# Designing a minibinder for a Nocardia Asp23 family protein

The target is an Asp23 family protein from Nocardia, possibly a single domain: MTADELIDRIVAAIDAVDGLRPTVPAGVALPDWVPRLGPHSAVDVAAEAVEIRVTATALPLPPLLDRLSAAVKEILAPTPWAAARLRIVVTDLDAGALDTTGRDDSRPAVS

The starting binder has 64 residues: SYYSIYLYDADGNEIRIALIDKDDEEEAEEIMEELINAAKEEIKKYKEEGKLYYLEIIYEDDDN

The predicted pose of the binder on its target:
Amino acid sequence: MTADELIDRIVAAIDAVDGLRPTVPAGVALPDWVPRLGPHSAVDVAAEAVEIRVTATALPLPPLLDRLSAAVKEILAPTPWAAARLRIVVTDLDAGALDTTGRDDSRPAVS
Amino acid sequence: SYYSIYLYDADGNEIRIALIDKDDEEEAEEIMEELINAAKEEIKKYKEEGKLYYLEIIYEDDDN
Repeated sequence: MTADELIDRIVAAIDAVDGLRPTVPAGVALPDWVPRLGPHSAVDVAAEAVEIRVTATALPLPPLLDRLSAAVKEILAPTPWAAARLRIVVTDLDAGALDTTGRDDSRPAVS
Repeated sequence: SYYSIYLYDADGNEIRIALIDKDDEEEAEEIMEELINAAKEEIKKYKEEGKLYYLEIIYEDDDN
């Protein structure tokens, strides 16, 4: 498995976690036609470390990060990166996350 | 597992920094959830005021 194939599978794992999305470098307001800053830019693979950058669209974060970590570890396990440190970085909280408390704190009196 | 949170304004001033290095994963997640909620409130204020901020919430899984 190549690093590019690994990155593809990790991006798919991010997309599978409802509440997270890959962070495209948002410091640049890039047009949609700029293909070099796609979701693959959210994943950095090195011999001893894998870093993944995500934006949270929901809370609470710990269950989402646990799900992503577990999925990525399964992807890494049969590869040369099985022993790599996994680092997940949340770079922003999107509107969905800002409106969510992550517990039963929303207080709509649902009858 | 290790959690850390870094929140800075556009000038590089610290709004909130915390590092959580706990042997008990449940305790670390509980503390981290509280810190994330506090950061959320600061970010809401910055967004409402149109101010820039920089956020990194780091989760590092150190299971070798």

The site centers on target strand L86 to V90, which pairs with the binder's third strand. The binder's helix lies across target L59, L61, P62, L93 and L98, with charged target residues D66, K73, R87 and D92 around this hydrophobic surface.

All structures and outcomes here come from a structural model, so they are plausible predictions that no experiment has checked.

Each step alters the template, the best design so far. Residues belong to the binder unless labelled as the target's.

## Step 1

Q: In the helix, E33 grazes target P60, while K40 lies against target L59 and L98 and hydrogen-bonds to the target T100 backbone. What do E33Q and K40A do?

A: The design is predicted to bind better and becomes the template. Q33 packs against target P60 and P62 and hydrogen-bonds to the target L61 backbone, while A40 meets target T101. An amide can donate a hydrogen bond where glutamate cannot, which may help, though neither substitution is tested alone.

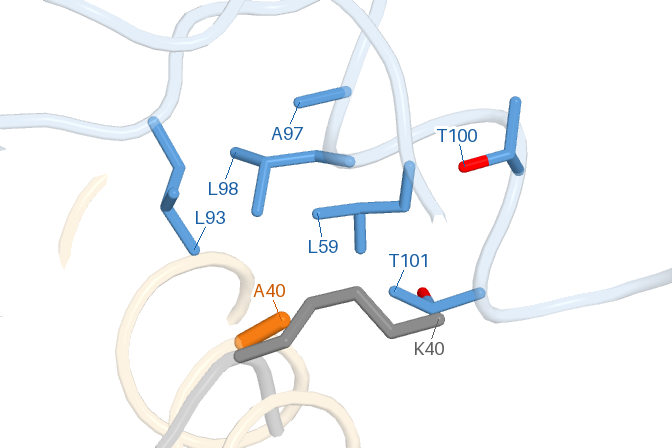
K40A near target L59, L98, T100 and T101, with the old side chain gray, the new one orange and target residues blue. The close-ups each come from a single predicted structure, whose polar contacts are dashed; some don't hold up in repeat predictions, and the text doesn't count them.

## Step 2

Q: K44 brushes target L98, Y53 hydrogen-bonds to target D92, and strand residues E56 and I57 contact target V89, V90 and L61. How do K44M, Y53I, E56P and I57V fare?

A: Binding is predicted to be far worse, and no reliable complex emerges. Proline may distort the pairing strand, although the other substitutions could contribute.

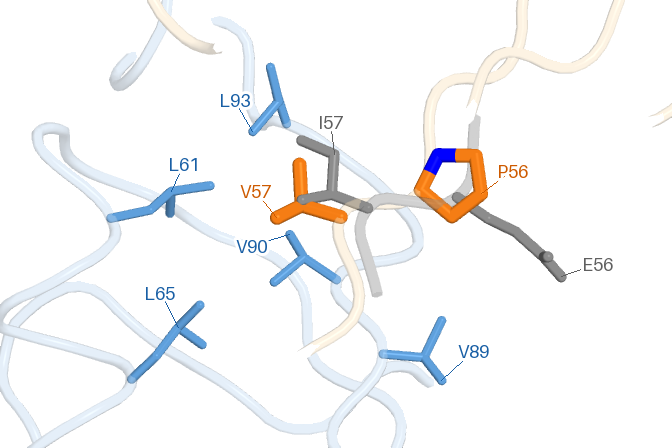
I57V and E56P beside target L61, V89 and V90.

## Step 3

Q: Y3 skims target P62, L65 and D66, A40 meets target T101, Y53 bonds to target D92, and L55 covers target T91 to L93. What follows from Y3F, A40E, Y53I and L55R?

A: A much weaker binder is expected. There is no dependable pose to inspect, but placing charges beside hydrophobic surface and removing the Y53 hydroxyl are plausible costs.

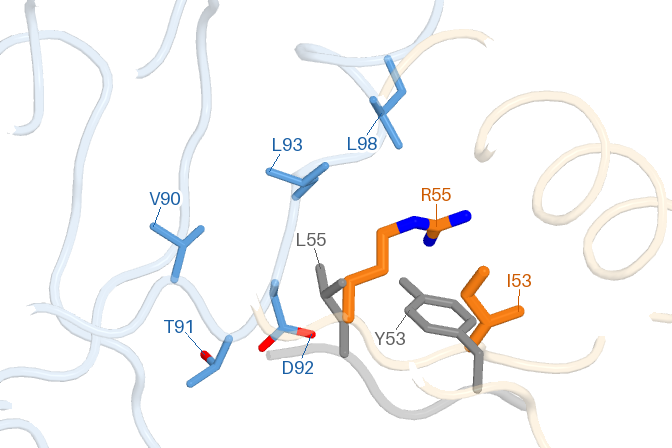
L55R and Y53I near target T91, D92 and L93.

## Step 4

Q: Helix residue E29 touches target P62 near acidic target D66, and K47 touches target L98. Strand residue Y59 contacts target S69 and I88, while loop residue D61 has a salt bridge to target K73 and a backbone bond to target L86. What about E29K, K47R, Y59F and D61P?

A: Together they are computed to be favorable, and all are kept. K29 forms a salt bridge with target D66, and R47 with target D92, also bonding to the target L93 backbone. F59 packs against target L65 and I88, and P61 against target K73 and L86. Relieved repulsion and nonpolar packing may outweigh the lost D61 bonds.

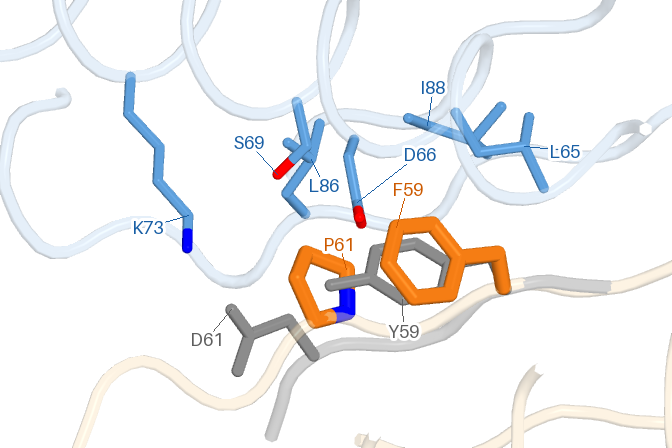
Y59F and D61P among target L65, S69, K73, L86 and I88.

## Step 5

Q: I36 rests on target L59 and L61, N37 grazes target L59 and T101, L55 covers target T91 to L93, and I58 spans target R87 and V89. How do I36V, N37Q, L55F and I58V affect binding?

A: This variant is predicted to bind worse. V36 keeps both partners and Q37 stays peripheral, but F55 loses target T91 and V58 loses target V89. Poorer packing along the strand is a likely cause.

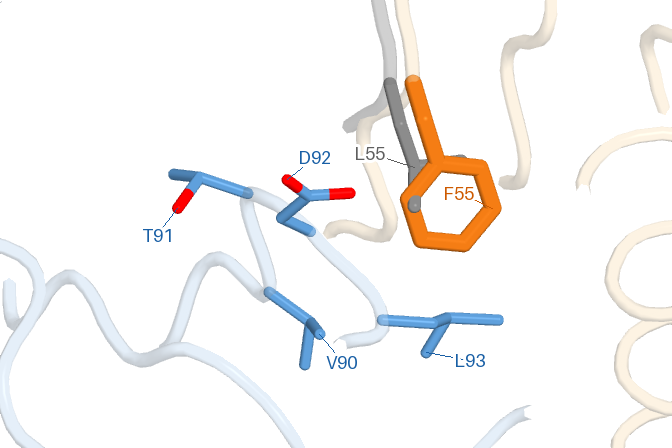
L55F beside target T91, D92 and L93.

## Step 6

Q: K29 pairs with target D66, I58 spans target R87 and V89, and P61 sits against target K73 and L86. What happens with K29R, I58V and P61D?

A: The combination is computed to be unfavorable. R29 and V58 keep those partners and D61 regains its polar bonds, while E60 loses a salt bridge to target R87. These contacts give no clear explanation, though proline's rigidity may matter.

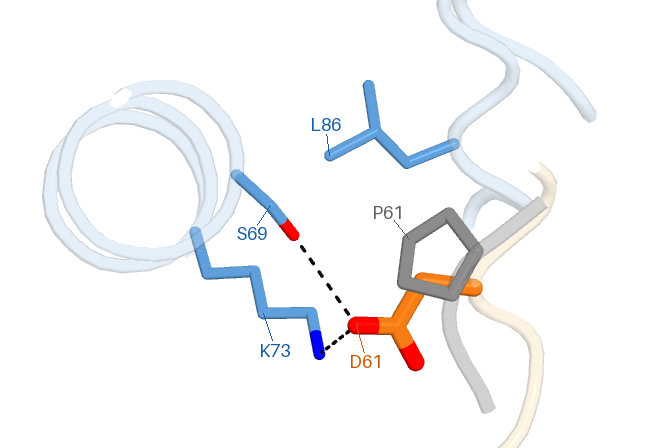
P61D near target S69, K73 and L86.

## Step 7

Q: Along the helix, Q33 bonds to the target L61 backbone, I36 touches target L59 and L61, and R47 pairs with target D92. What do Q33W, I36L and R47F bring?

A: The design is expected to be a far weaker binder, with no convincing placement on the target. Tryptophan may fit poorly where glutamine meets the backbone, but its effect is not isolated.

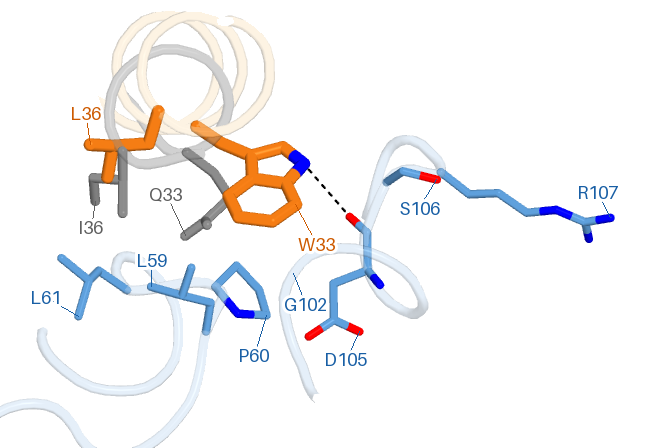
Q33W and I36L beside target L59, P60 and L61.

## Step 8

Q: E41 hydrogen-bonds to target T101, I43 contacts target L93 and L98, F59 contacts target L65 and I88, and E60 pairs with target R87. How do E41Q, I43Y, F59L and E60M compare?

A: They are computed to be strongly unfavorable. Y43 gains a hydrogen bond to target D92, but Q41 and M60 give up their polar links, as do Q33 and K44. L59 keeps its partners with a smaller side chain. Added bulk at 43 and less at 59 may shift the helix.

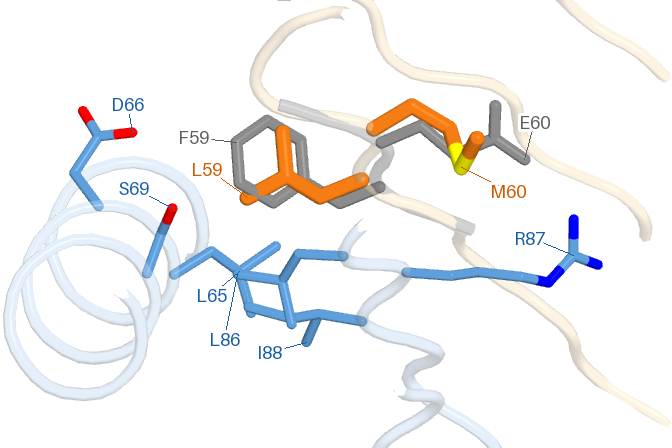
F59L and E60M near target L65, R87 and I88.

## Step 9

Q: I58 and E60 contact target R87, P61 touches target K73 and L86, and D63 forms a salt bridge with target K73. What comes of I58W, E60Y, P61M and D63Y?

A: A weaker binder is expected. W58 reaches target E51, Y60 stays on target R87, M61 bonds to the target L86 backbone, and Y63 has no lasting partner. Both salt bridges vanish, but the cost could equally lie in added bulk or the missing proline.

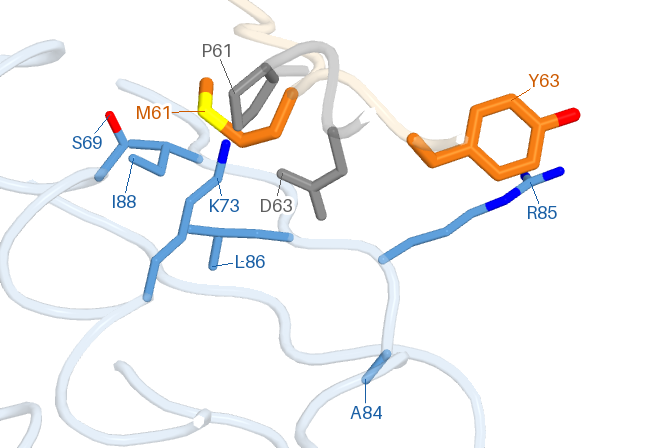
P61M and D63Y near target S69, K73 and L86.

## Step 10

Q: E41 and K44 hydrogen-bond to target T101, K44 also bonds to the target L98 backbone, and R47 pairs with target D92. What is the effect of E41A, K44L and R47V?

A: Predicted binding is about the same, so the template stays. A41 loses contact, while L44 and V47 only brush target L98. These polar bonds may be worth little, perhaps because water competes for them.

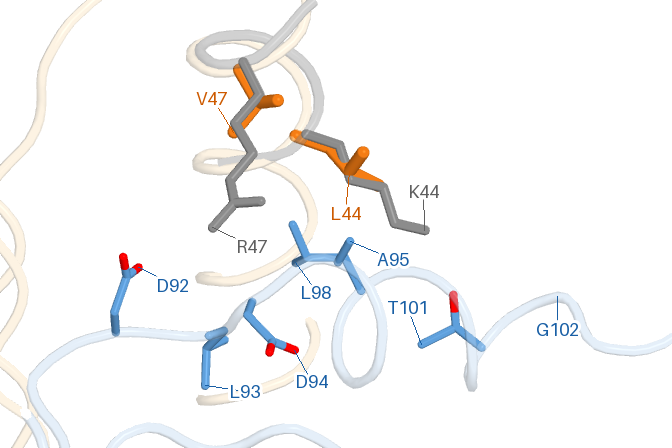
R47V and K44L near target D92, L98 and T101.

## Step 11

Q: Y3 skims the target helix, K44 bonds to target L98 and T101, P61 touches target K73 and L86, and D62 has no regular partner. How do Y3N, K44M, P61D and D62N perform?

A: The variant is predicted to bind worse. N3 is out of contact, M44 rests on target L98, N62 grazes target R85, and D61 bonds to target S69, K73 and L86. Losing proline is again a suspect, as is disturbing the binder's fold at position 3.

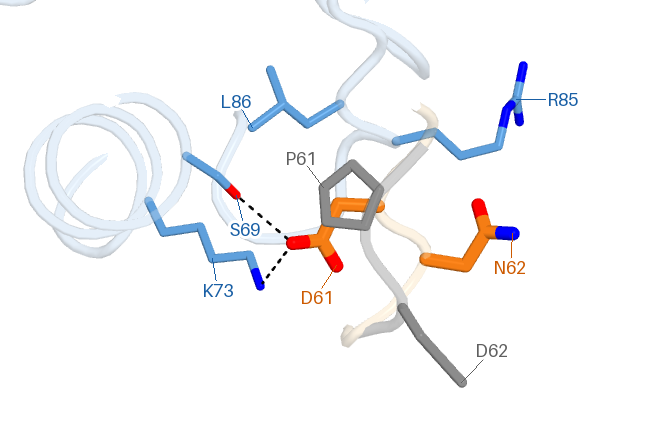
P61D and D62N beside target S69, K73, R85 and L86.

## Step 12

Q: K29, E60 and D63 form salt bridges with target D66, R87 and K73 respectively, while D62 is unengaged. What do K29A, E60R, D62E and D63P do?

A: The set is computed to be roughly neutral and is not kept. Those bridges disappear and R60 faces the like charge of target R87, while E62 gains a backbone bond to target K73. The bridges appear dispensable, suggesting that position 29 mainly needs to avoid a negative charge.

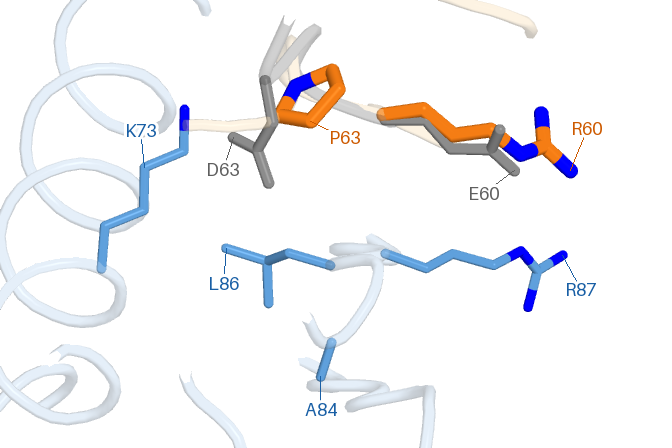
E60R and D63P near target K73 and R87.

## Step 13

Q: I20 in the second strand and I31, E42 and E48 in the helix make no persistent target contact. What happens with I20V, I31R, E42I and E48A?

A: The result is expected to be a stronger binder and becomes the template. The new residues also stay off the target, so contacts do not explain the gain. An effect on the binder's own fold is possible.

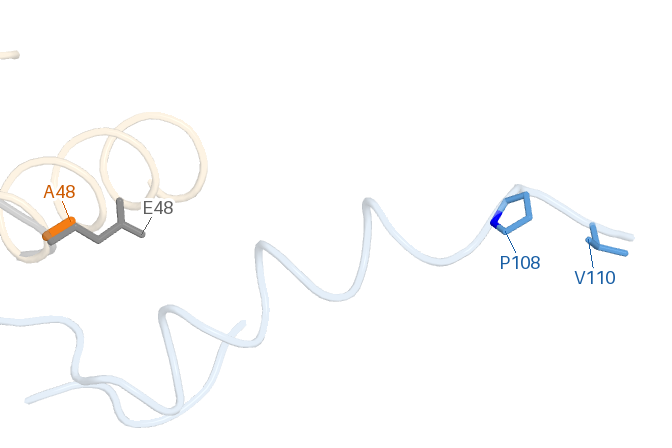
E48A with target P108 and V110.

## Step 14

Q: K29 pairs with target D66, Q33 bonds to the target L61 backbone, and P61 touches target S69, K73 and L86. What follows from K29E, Q33E and P61D?

A: This return to starting residues is predicted to bind far worse. E29 again faces acidic target D66, E33 loses the backbone bond, and D61 pairs with target K73 as F59 leaves target L65. Repulsion and a missing hydrogen-bond donor probably both contribute.

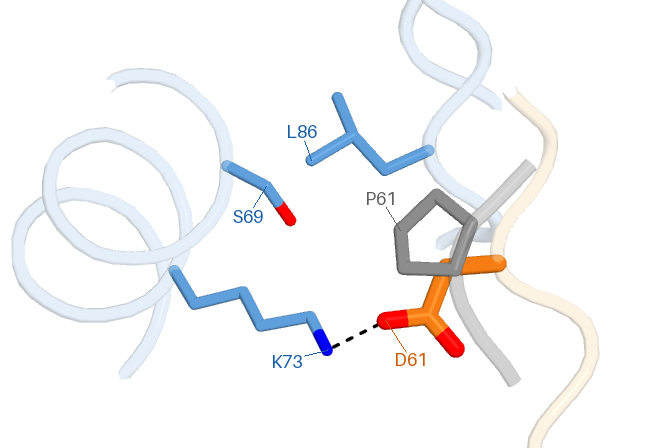
P61D beside target S69, K73 and L86.

## Step 15

Q: Q33 engages target P60 to P62, and F59 lies against target L65 and I88. How do Q33W and F59L fare?

A: The pair is computed to be highly unfavorable. W33 retains only target P60, while L59 keeps its partners but may fill the space less well. Each also appears in an earlier large predicted loss, so both are suspect.

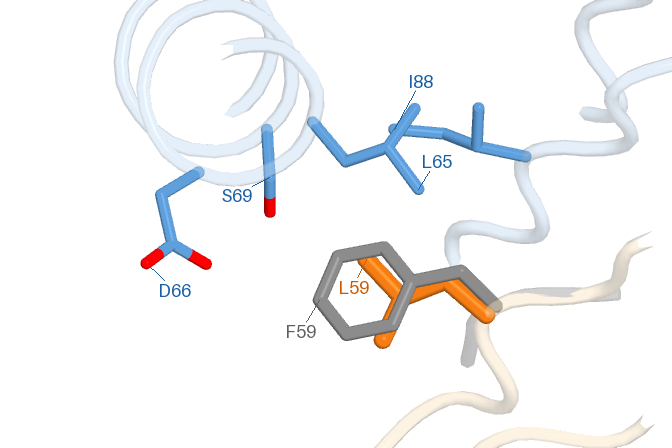
F59L near target L65, S69 and I88.

## Step 16

Q: Q33 bonds to target L61, loop residue L52 is off the interface, F59 touches target L65 and I88, and P61 touches target S69, K73 and L86. What about Q33E, L52P, F59Y and P61D?

A: A far weaker binder is expected. E33 loses the backbone bond, P52 stays clear, Y59 adds target S69, and D61 pairs with target K73. Q33E and P61D, shared with step 14, are the likeliest causes.

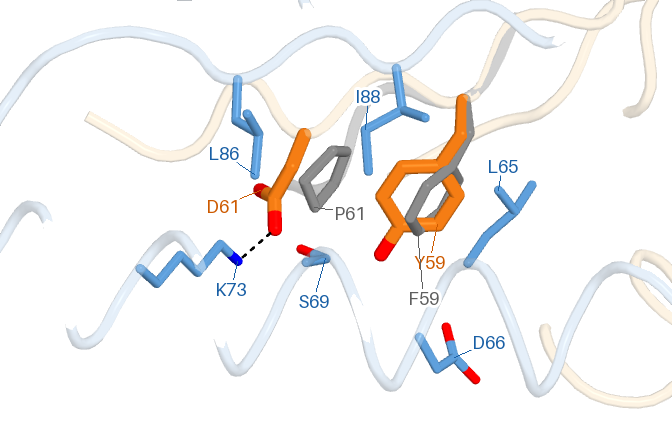
F59Y and P61D among target L65, S69, K73 and I88.

## Step 17

Q: R16 in the second strand has no stable target contact, I36 rests on target L59 and L61, and D63 now only grazes target K73. What do R16L, I36V and D63P bring?

A: The design is predicted to bind better, and all three carry forward. V36 touches only target L59, and neither L16 nor P63 engages the target. Contacts leave this gain unexplained.

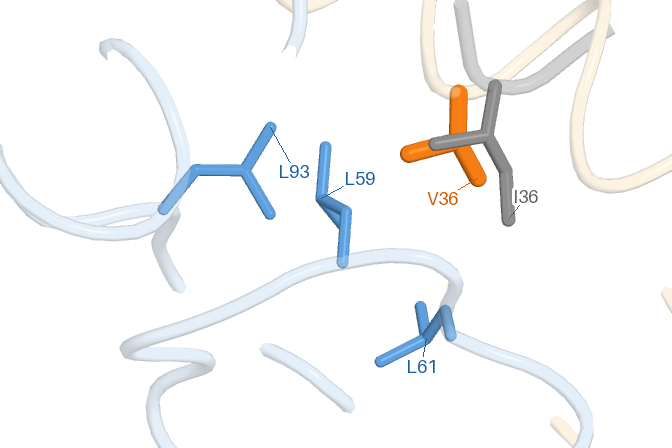
I36V near target L59, L61 and L93.

## Step 18

Q: E56 lies against target V89, and the D62 backbone bonds to target K73. How do E56N and D62P compare?

A: Computed binding hardly changes, and the template stands. N56 and P62 preserve both contacts, which apparently need no negative charge.

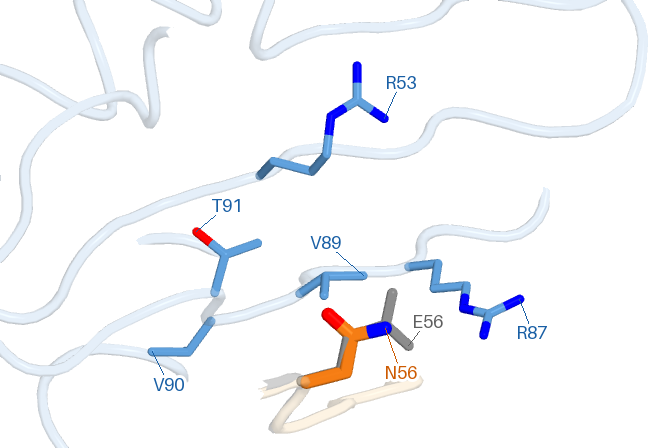
E56N beside target R87, V89 and T91.

## Step 19

Q: Helix residue E34 and loop residue L52 lack lasting target contacts. What is the effect of E34R and L52P?

A: The variant is predicted to bind about as well and is not adopted. R34 and P52 also stay off the target, which probably explains the tolerance.

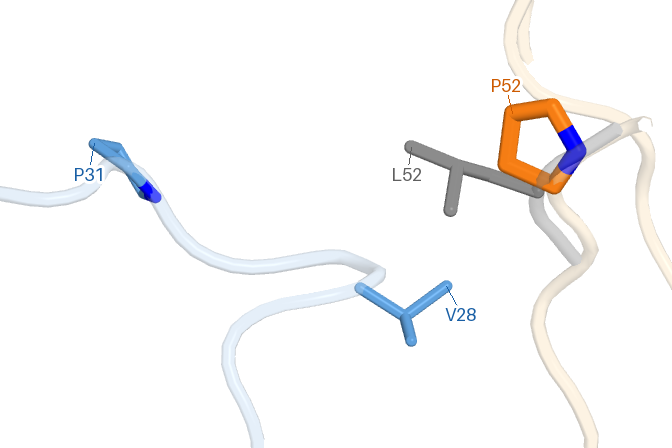
L52P with target V28 and P31.

## What this target wants

The best design comes from step 17 and carries the substitutions of steps 1, 4, 13 and 17. It is predicted to bind far better than the start, with a confidently modelled interface.

Its sequence is: SYYSIYLYDADGNEILIALVDKDDEEEAKERMQELVNAAAEIIKKYRAEGKLYYLEIIFEPDPN

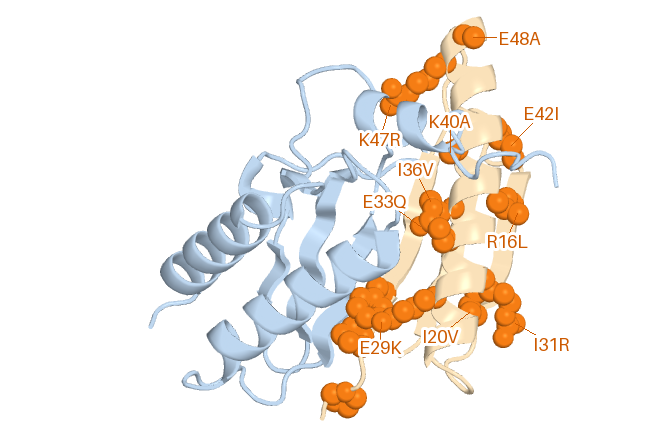
The final complex, with the target pale blue, the binder pale orange and side chains that differ from the start as orange spheres.

The predictions favor an unbroken binder strand, with I57 and F59 pairing to the backbone of target V90 and I88. Aliphatic L55, I57 and I58 and aromatic F59 supply packing, flanked by Y53 bonding to target D92 and proline at 61 against target K73 and L86.

On the helix, they favor an amide at 33 for the target L61 backbone and a non-acidic residue at 29 beside target D66. Modest nonpolar side chains at 36, 40 and 43 cover target L59, T101, L93 and L98. The polar contacts at 41, 44, 47, 60 and 63 look replaceable.

Because substitutions come in groups, individual blame remains an inference. Still, the predictions argue against glutamate or tryptophan at 33, proline at 56, isoleucine at 53, larger residues at 55, smaller ones at 58 or 59, and replacing P61, even when its replacement adds hydrogen bonds.